The surface that the binder covered on its target, a DUF2249 domain-containing protein from Betaproteobacteria, was largely helical, with exposed nonpolar side chains bordered by charged and polar ones. All structures and changes in binding described here were predicted by computation, and none was observed in an experiment.

Target sequence: MNATTIDRIVVPTVPREQRHATIFARFDALAVGGAFEILNDHDPMPLYFQFDQLRAGQFTWDYLQRGPEEFLVRIGRTRAGAAAGAVENCGDDSTSGCACSGT

Starting binder sequence: SEEEYRARVLRVAKKMLRYAKEILEELKEELRRAEGEEGEEIRRIIAELERLIRQLERAIEAGDIREAVRVMSEILDILLERYGV

The two are predicted to dock like this:
């Protein structure tokens, strides 16, 4: 069952300096279980690395089309999490008292 | 878990290696057509990426996850500055 309204950002139409902010604002506006797509003319692995760094454990990343000239990626939100820079102390085991404190 | 984190870092590092090597080849092609300051900038990026790629390969081989993450951040900074995503 597909949503009838596909939320898609055509990345080359977004000014280079605004791409990060535009995409992360769209992600942060998603409800849990929501998703949007990005369409890019190169493999957007740098963006994946940013998501892994800033939203680890909170997103999904699925290639719907993988080149050679167009890359379509679906980015979904799997759980509410801290925004960049917030402190939850641990991503392990989903306990409130993180066992890995101190590192 | 730490084991899941370690496995994810290694998987991402290998993906970044593959991607960075592809970008390196594209930059070398662009360098052949670039002139003046643009050519100097591309050459600087190529030199930095080659060095960082070697560092990442070594970190992966050594199982040094902290170094791998550090090197990946430096590669990421270069890629984002040039491409935006």
């Amino acid at each position: 069952m597909n949503a009838t309204t596909i939320d898609r950002i055509v990345v080359p139409t977004v000014p280079r300096e605004q791409r990060h902010a535009t995409i992360f604002a769209r992600f942060d506006a998603l409800a849990v279980g929501g998703a949007f797509e990005i369409l890019n003319d190169h493999d957007p692995m740098p963006l994946y690395f940013q998501f892994d760094q800033l939203r680890a454990g909170q997103f999904t990343w699925d290639y719907l089309q993988r080149g050679p000239e167009e890359f379509l990626v679906r980015i979904g939100r799997t759980r509410a999490g801290a925004a960049a820079g917030a402190v939850e102390n641990c991503g392990d085991d989903s306990t409130s008292g993180c066992a890995c404190s101190g590192t | 878990s730490e084991e899941e984190y370690r496995a994810r870092v290694l998987r991402v590092a290998k993906k970044m290696l593959r991607y960075a090597k592809e970008i390196l080849e594209e930059l070398k092609e662009e360098l052949r057509r670039a002139e003046g300051e643009e050519g100097e900038e591309i050459r600087r990026i190529i030199a930095e990426l080659e060095r960082l790629i070697r560092q990442l390969e070594r970190a992966i081989e050594a199982g040094d996850i902290r170094e791998a993450v550090r090197v990946m951040s430096e590669i990421l900074d270069i890629l984002l500055e040039r491409y935006g995503v």

The starting binder, an 85-residue minibinder, met the target with its first and third helices. From the first, Val12 and Met16 rested against target Phe49, Lys15 and Tyr19 lay near target Met45, and Arg8 formed a salt bridge with target Asp52. From the third, Leu76, Leu79 and Leu80 surrounded target Pro46.

The first candidate put phenylalanine in place of Tyr83, and the predicted consequence for complex formation was a gain. At the end of the binder's third helix, the tyrosine had only grazed target Arg16 and Arg19, whereas the phenylalanine settled against target His42. Removing the hydroxyl may have let the ring sit where a polar tip was unwelcome. Elsewhere, binder Val12 reached target Asp52, and binder Tyr19 lost a hydrogen bond to the backbone of target Asp43. This candidate became the running best.

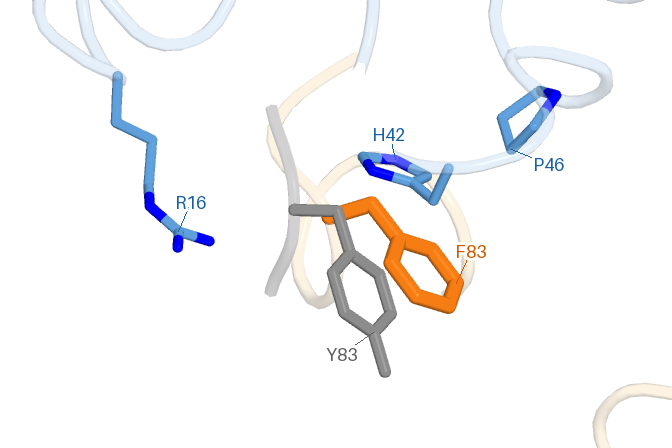
Phenylalanine (orange) in place of binder Tyr83 (gray), with target Arg16, His42 and Pro46 (blue). Throughout, dashed lines are the polar contacts of just the one model drawn; the description keeps to bonds found in a majority of the models.

In the model, tyrosine in place of Ser73 appeared to leave the binder much worse at binding. The small serine in the third helix had made a hydrogen bond to target Gln53, while the tyrosine leaned on target Phe49. The whole binder shifted, and despite some new contacts, its Leu80 lost target Pro46 and Gln50 and its Tyr19 lost Phe49. The bulky ring probably could not be accommodated without disturbing the existing fit.

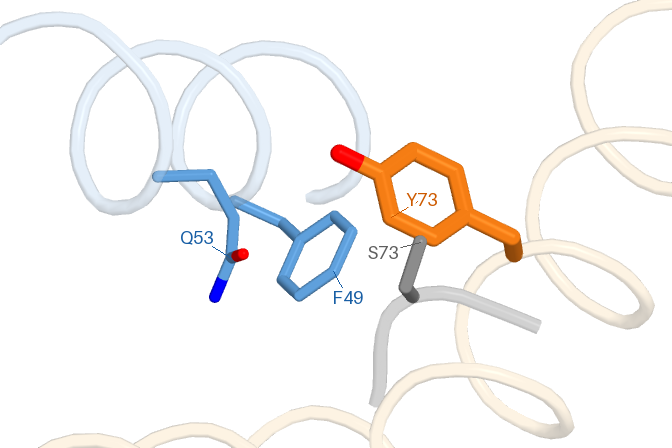
Tyrosine in place of binder Ser73, with target Phe49 and Gln53.

With lysine in place of Arg8, the predicted affinity fell steeply. The arginine had paired with target Asp52, but the mutant could not be placed reliably on the target. Lysine keeps the positive charge, yet it is shorter and lacks the flat guanidinium group that can engage both oxygens of a carboxylate, so charge alone was apparently insufficient.

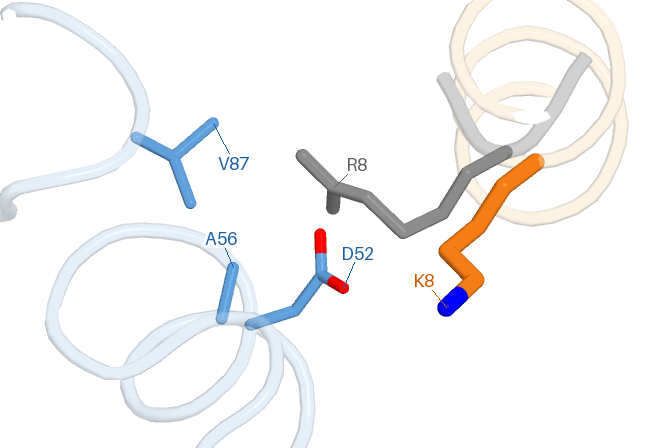
Lysine in place of binder Arg8, overlaid on the earlier pose, with target Asp52 and Ala56.

Once phenylalanine was put in place of Met16, the modelled interaction was severely undermined. The binder's methionine had lain against target Phe49, and without it no dependable arrangement of the complex emerged. A flexible methionine can mold itself to an aromatic ring, where a rigid phenylalanine may have crowded it.

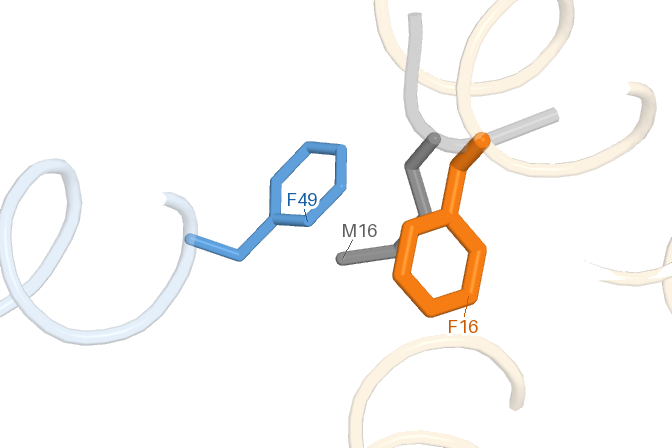
Phenylalanine in place of binder Met16, with target Phe49.

The next candidate combined phenylalanine in place of Tyr19 with isoleucine in place of Phe83, and the computed result was a large loss. In the running best, binder Tyr19 had spanned target Met45, Pro46 and Phe49, and Phe83 had met target His42. The mutant had no trustworthy binding geometry, and the effects of losing a hydroxyl at one site and a ring at the other could not be separated.

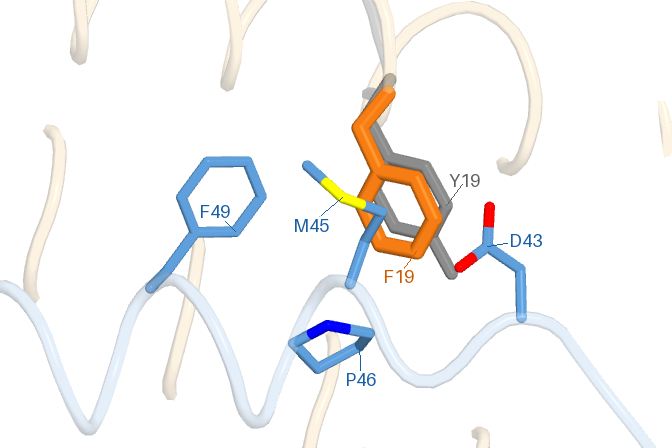
Phenylalanine in place of binder Tyr19, overlaid on the earlier pose, with target Asp43, Met45, Pro46 and Phe49.

Glutamate in place of Lys15 left the binder worse at binding, according to the model. The lysine in the first helix had by now come to lie along target Phe49, while the glutamate only brushed Met45 and Phe49. Binder Tyr19 regained its hydrogen bond to target Asp43 but lost Phe49, and Val12 lost target Asp52. The long hydrocarbon stem of lysine may have covered the ring better, although the charge reversal could also have mattered.

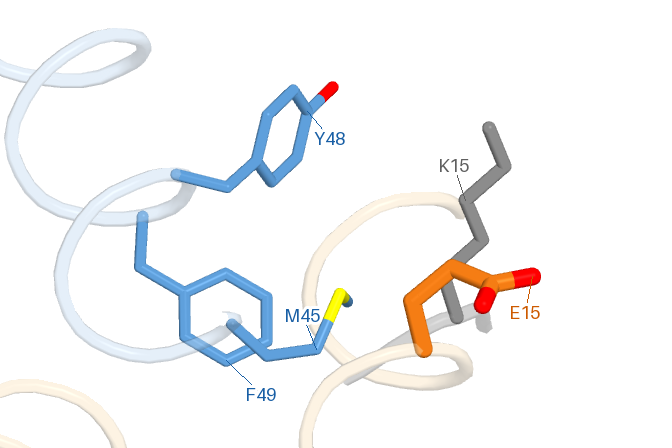
Glutamate in place of binder Lys15, with target Met45, Tyr48 and Phe49.

With proline in place of Val85, the expected affinity rose. At the binder's C-terminus, valine had touched target Arg19, Ile23 and Leu47. Proline instead nestled against target His20 and made a backbone hydrogen bond to target Arg19. Binder Gly84 added a backbone hydrogen bond to target His42, and Arg8 gained contact with target Ala56. Because proline restricts the backbone, it may have held the tail in a shape suited to these bonds. The mutation joined Phe83 in the running best.

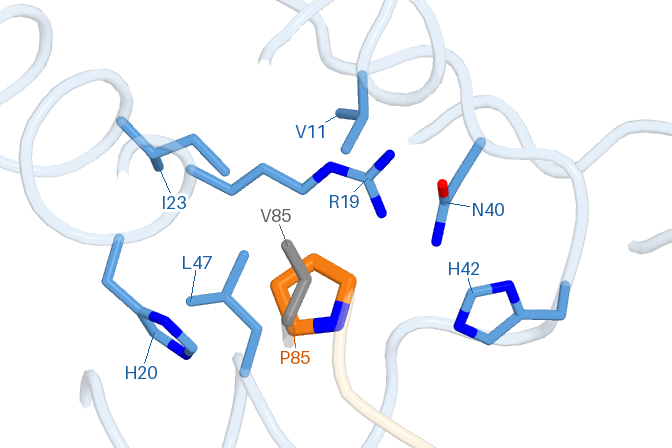
Proline in place of binder Val85, with target residues including Arg19, His20, Ile23, His42 and Leu47.

When glutamine in place of Met16 was paired with phenylalanine in place of Leu76, the predicted interaction was greatly weakened. Both original residues had touched target Phe49, and Leu76 had also reached target Pro46 and Gln50. The model left the mutant's position uncertain. Added polarity, added bulk or both could have spoiled this nonpolar cluster.

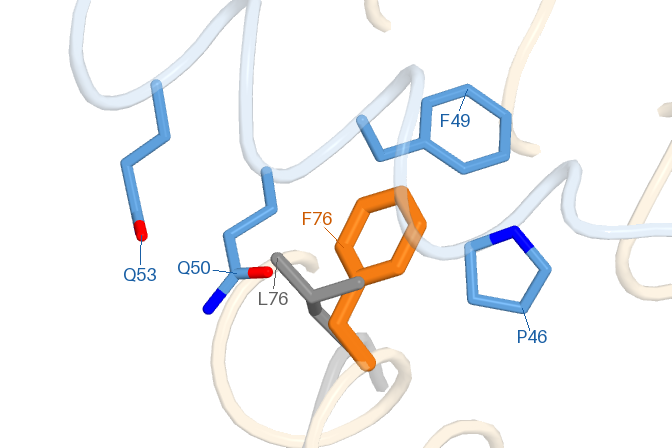
Phenylalanine in place of binder Leu76, overlaid on the earlier pose, with target Pro46, Phe49, Gln50 and Gln53.

For isoleucine in place of Tyr19, the calculation gave a large loss in complex formation, and no convincing docking of the binder. Isoleucine is hydrophobic, but it is short and branches close to the backbone. It presumably could not replace the broad face that tyrosine had laid across target Met45, Pro46 and Phe49.

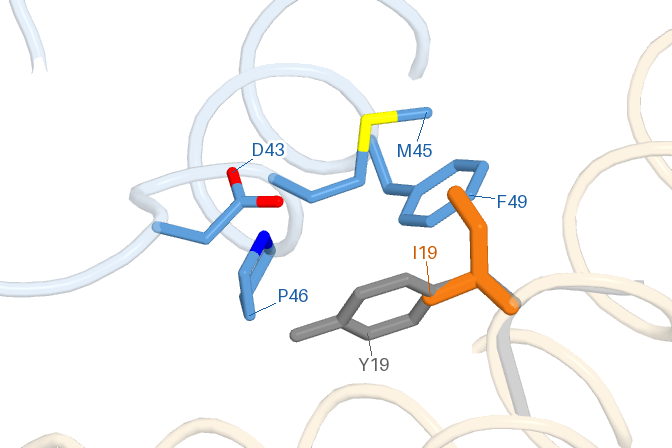
Isoleucine in place of binder Tyr19, overlaid on the earlier pose, with target Asp43, Met45, Pro46 and Phe49.

Tryptophan in place of Tyr19, together with tyrosine in place of Leu80, made the modelled binder far worse at binding. Both original side chains had bordered target Pro46, with Leu80 also touching target Gln50. Enlarging both may have overfilled that space, but the complex was too poorly defined to implicate either mutation.

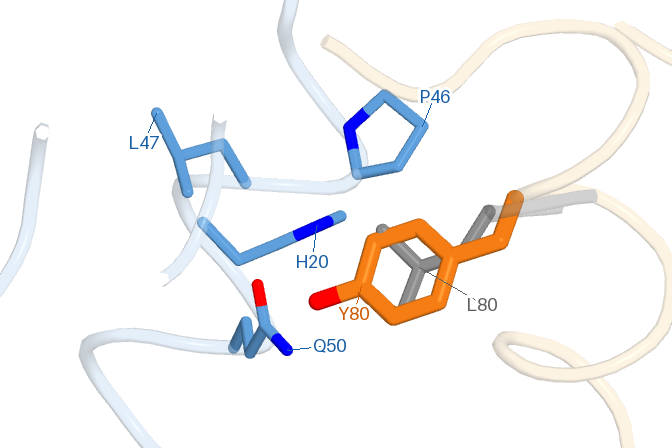
Tyrosine in place of binder Leu80, overlaid on the earlier pose, with target His20, Pro46, Leu47 and Gln50.

With aspartate in place of Tyr5 and glycine in place of Ala13, the computed affinity rose. Neither position, both in the first helix, made a persistent contact with the target before or after. Binder Pro85 gained contact with target Leu47, far along the chain from either mutation. The contacts offered no clear explanation, and neither mutation could be credited alone. Both were carried into the running best.

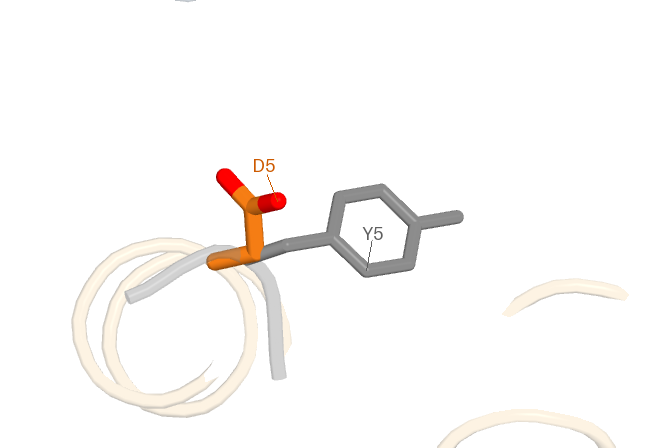
Aspartate in place of binder Tyr5, with no target residue near enough to be drawn.

Once asparagine stood in place of Leu79, the predicted interaction was badly undermined. The leucine in the third helix had pressed against target Pro46, and the mutant found no reliable placement. Asparagine is not much smaller than leucine, but its amide needs hydrogen-bonding partners, which the hydrocarbon ring of a proline cannot supply. That mismatch was a likely cause.

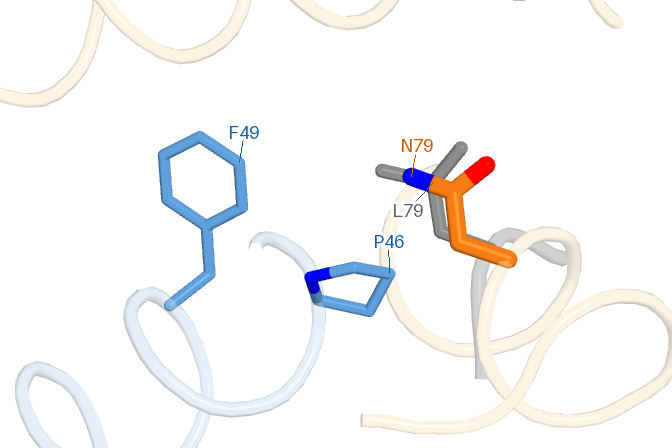
Asparagine in place of binder Leu79, overlaid on the earlier pose, with target Pro46 and Phe49.

Methionine in place of Arg8 brought a large predicted loss. Arginine had both paired with target Asp52 and touched Ala56, whereas methionine kept no lasting contact, and binder Lys15 also slipped off target Tyr48. A long side chain without the charged end seemed unable to secure this edge of the interface.

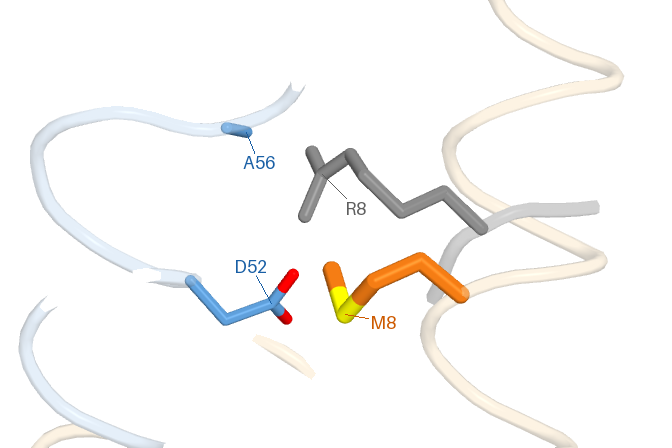
Methionine in place of binder Arg8, with target Asp52 and Ala56.

Lysine in place of Arg8, now tried on the current running best, left the binder much worse at binding in the model. This time the salt bridge to target Asp52 survived, although the contact with Ala56 did not. Taken together, the mutations at this position suggested that arginine's reach and shape mattered as well as its charge.

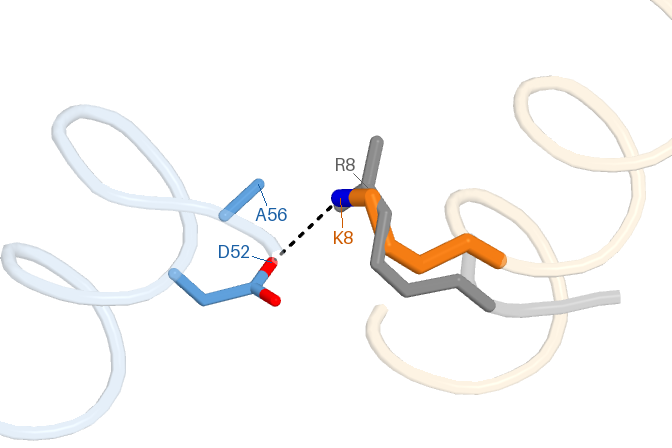
Lysine in place of binder Arg8, with target Asp52 and Ala56.

With glutamate in place of Lys15 and tryptophan in place of Leu80, the predicted affinity stayed about where it was. The lysine had rested on target Tyr48 and Phe49, while the glutamate made a hydrogen bond to Tyr48. Tryptophan kept the leucine's contacts with target His20, Pro46 and Gln50 and added Leu47. Since glutamate alone had been unfavorable in an earlier background, the larger ring may have offset a cost, but tryptophan was never tested alone. The running best was unchanged.

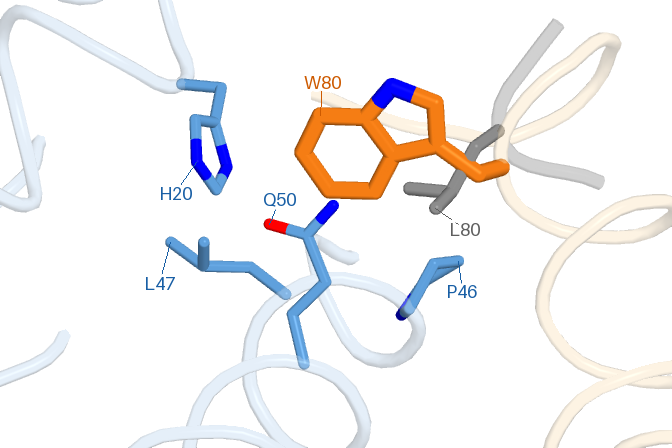
Tryptophan in place of binder Leu80, with target His20, Pro46, Leu47 and Gln50.

After asparagine was put in place of Tyr19, the modelled interaction was sharply weakened. Asparagine still touched target Met45 and Phe49 but no longer reached Pro46. As with isoleucine, a smaller side chain apparently could not cover the patch that the aromatic ring had spanned.

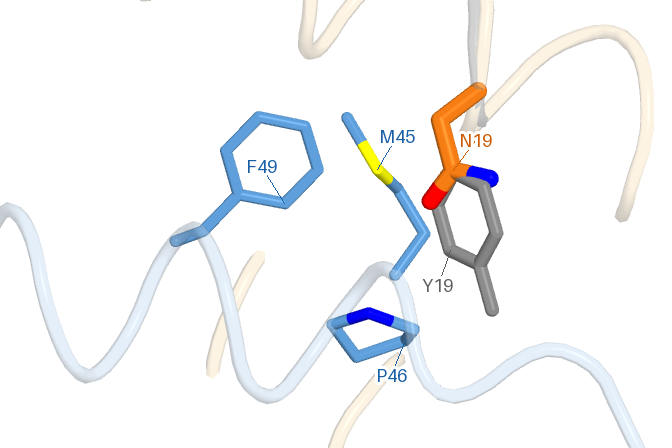
Asparagine in place of binder Tyr19, with the old binder overlaid on the new pose and target Met45, Pro46 and Phe49 drawn.

The best design overall therefore carried aspartate in place of Tyr5, glycine in place of Ala13, phenylalanine in place of Tyr83 and proline in place of Val85. It was predicted to bind far better than the starting binder, through a confidently modelled interface.

Final binder sequence: SEEEDRARVLRVGKKMLRYAKEILEELKEELRRAEGEEGEEIRRIIAELERLIRQLERAIEAGDIREAVRVMSEILDILLERFGP

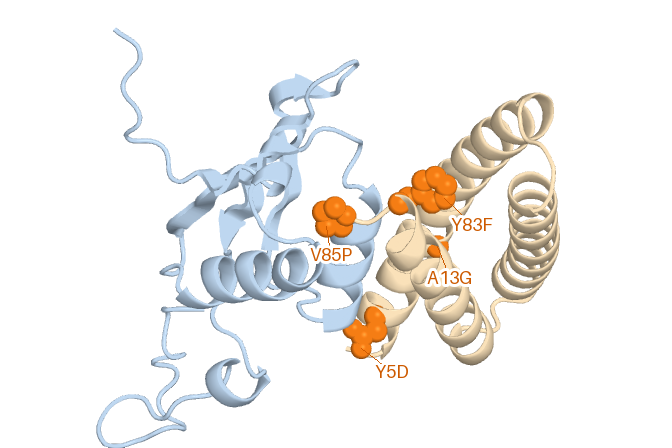
The final complex, with the target in pale blue, the binder in pale orange and the side chains that differ from the start as orange spheres.

For this target, the predictions favored a close nonpolar fit around its Pro46 and Phe49, supplied by binder Val12, Met16, Leu76, Leu79 and Leu80 and by the aromatic ring of Tyr19. At one edge they favored arginine specifically at binder position 8, facing target Asp52, with lysine nearby at position 15. At the other they favored phenylalanine at 83 and a tail ending in proline, whose backbone bonded to target Arg19 and His42. They disfavored bulky rings at binder positions 16 and 73, smaller side chains at 19, a polar one at 79 and glutamate on its own at 15. Extra bulk was tolerated at position 80, but only in the candidate that paired tryptophan there with that glutamate.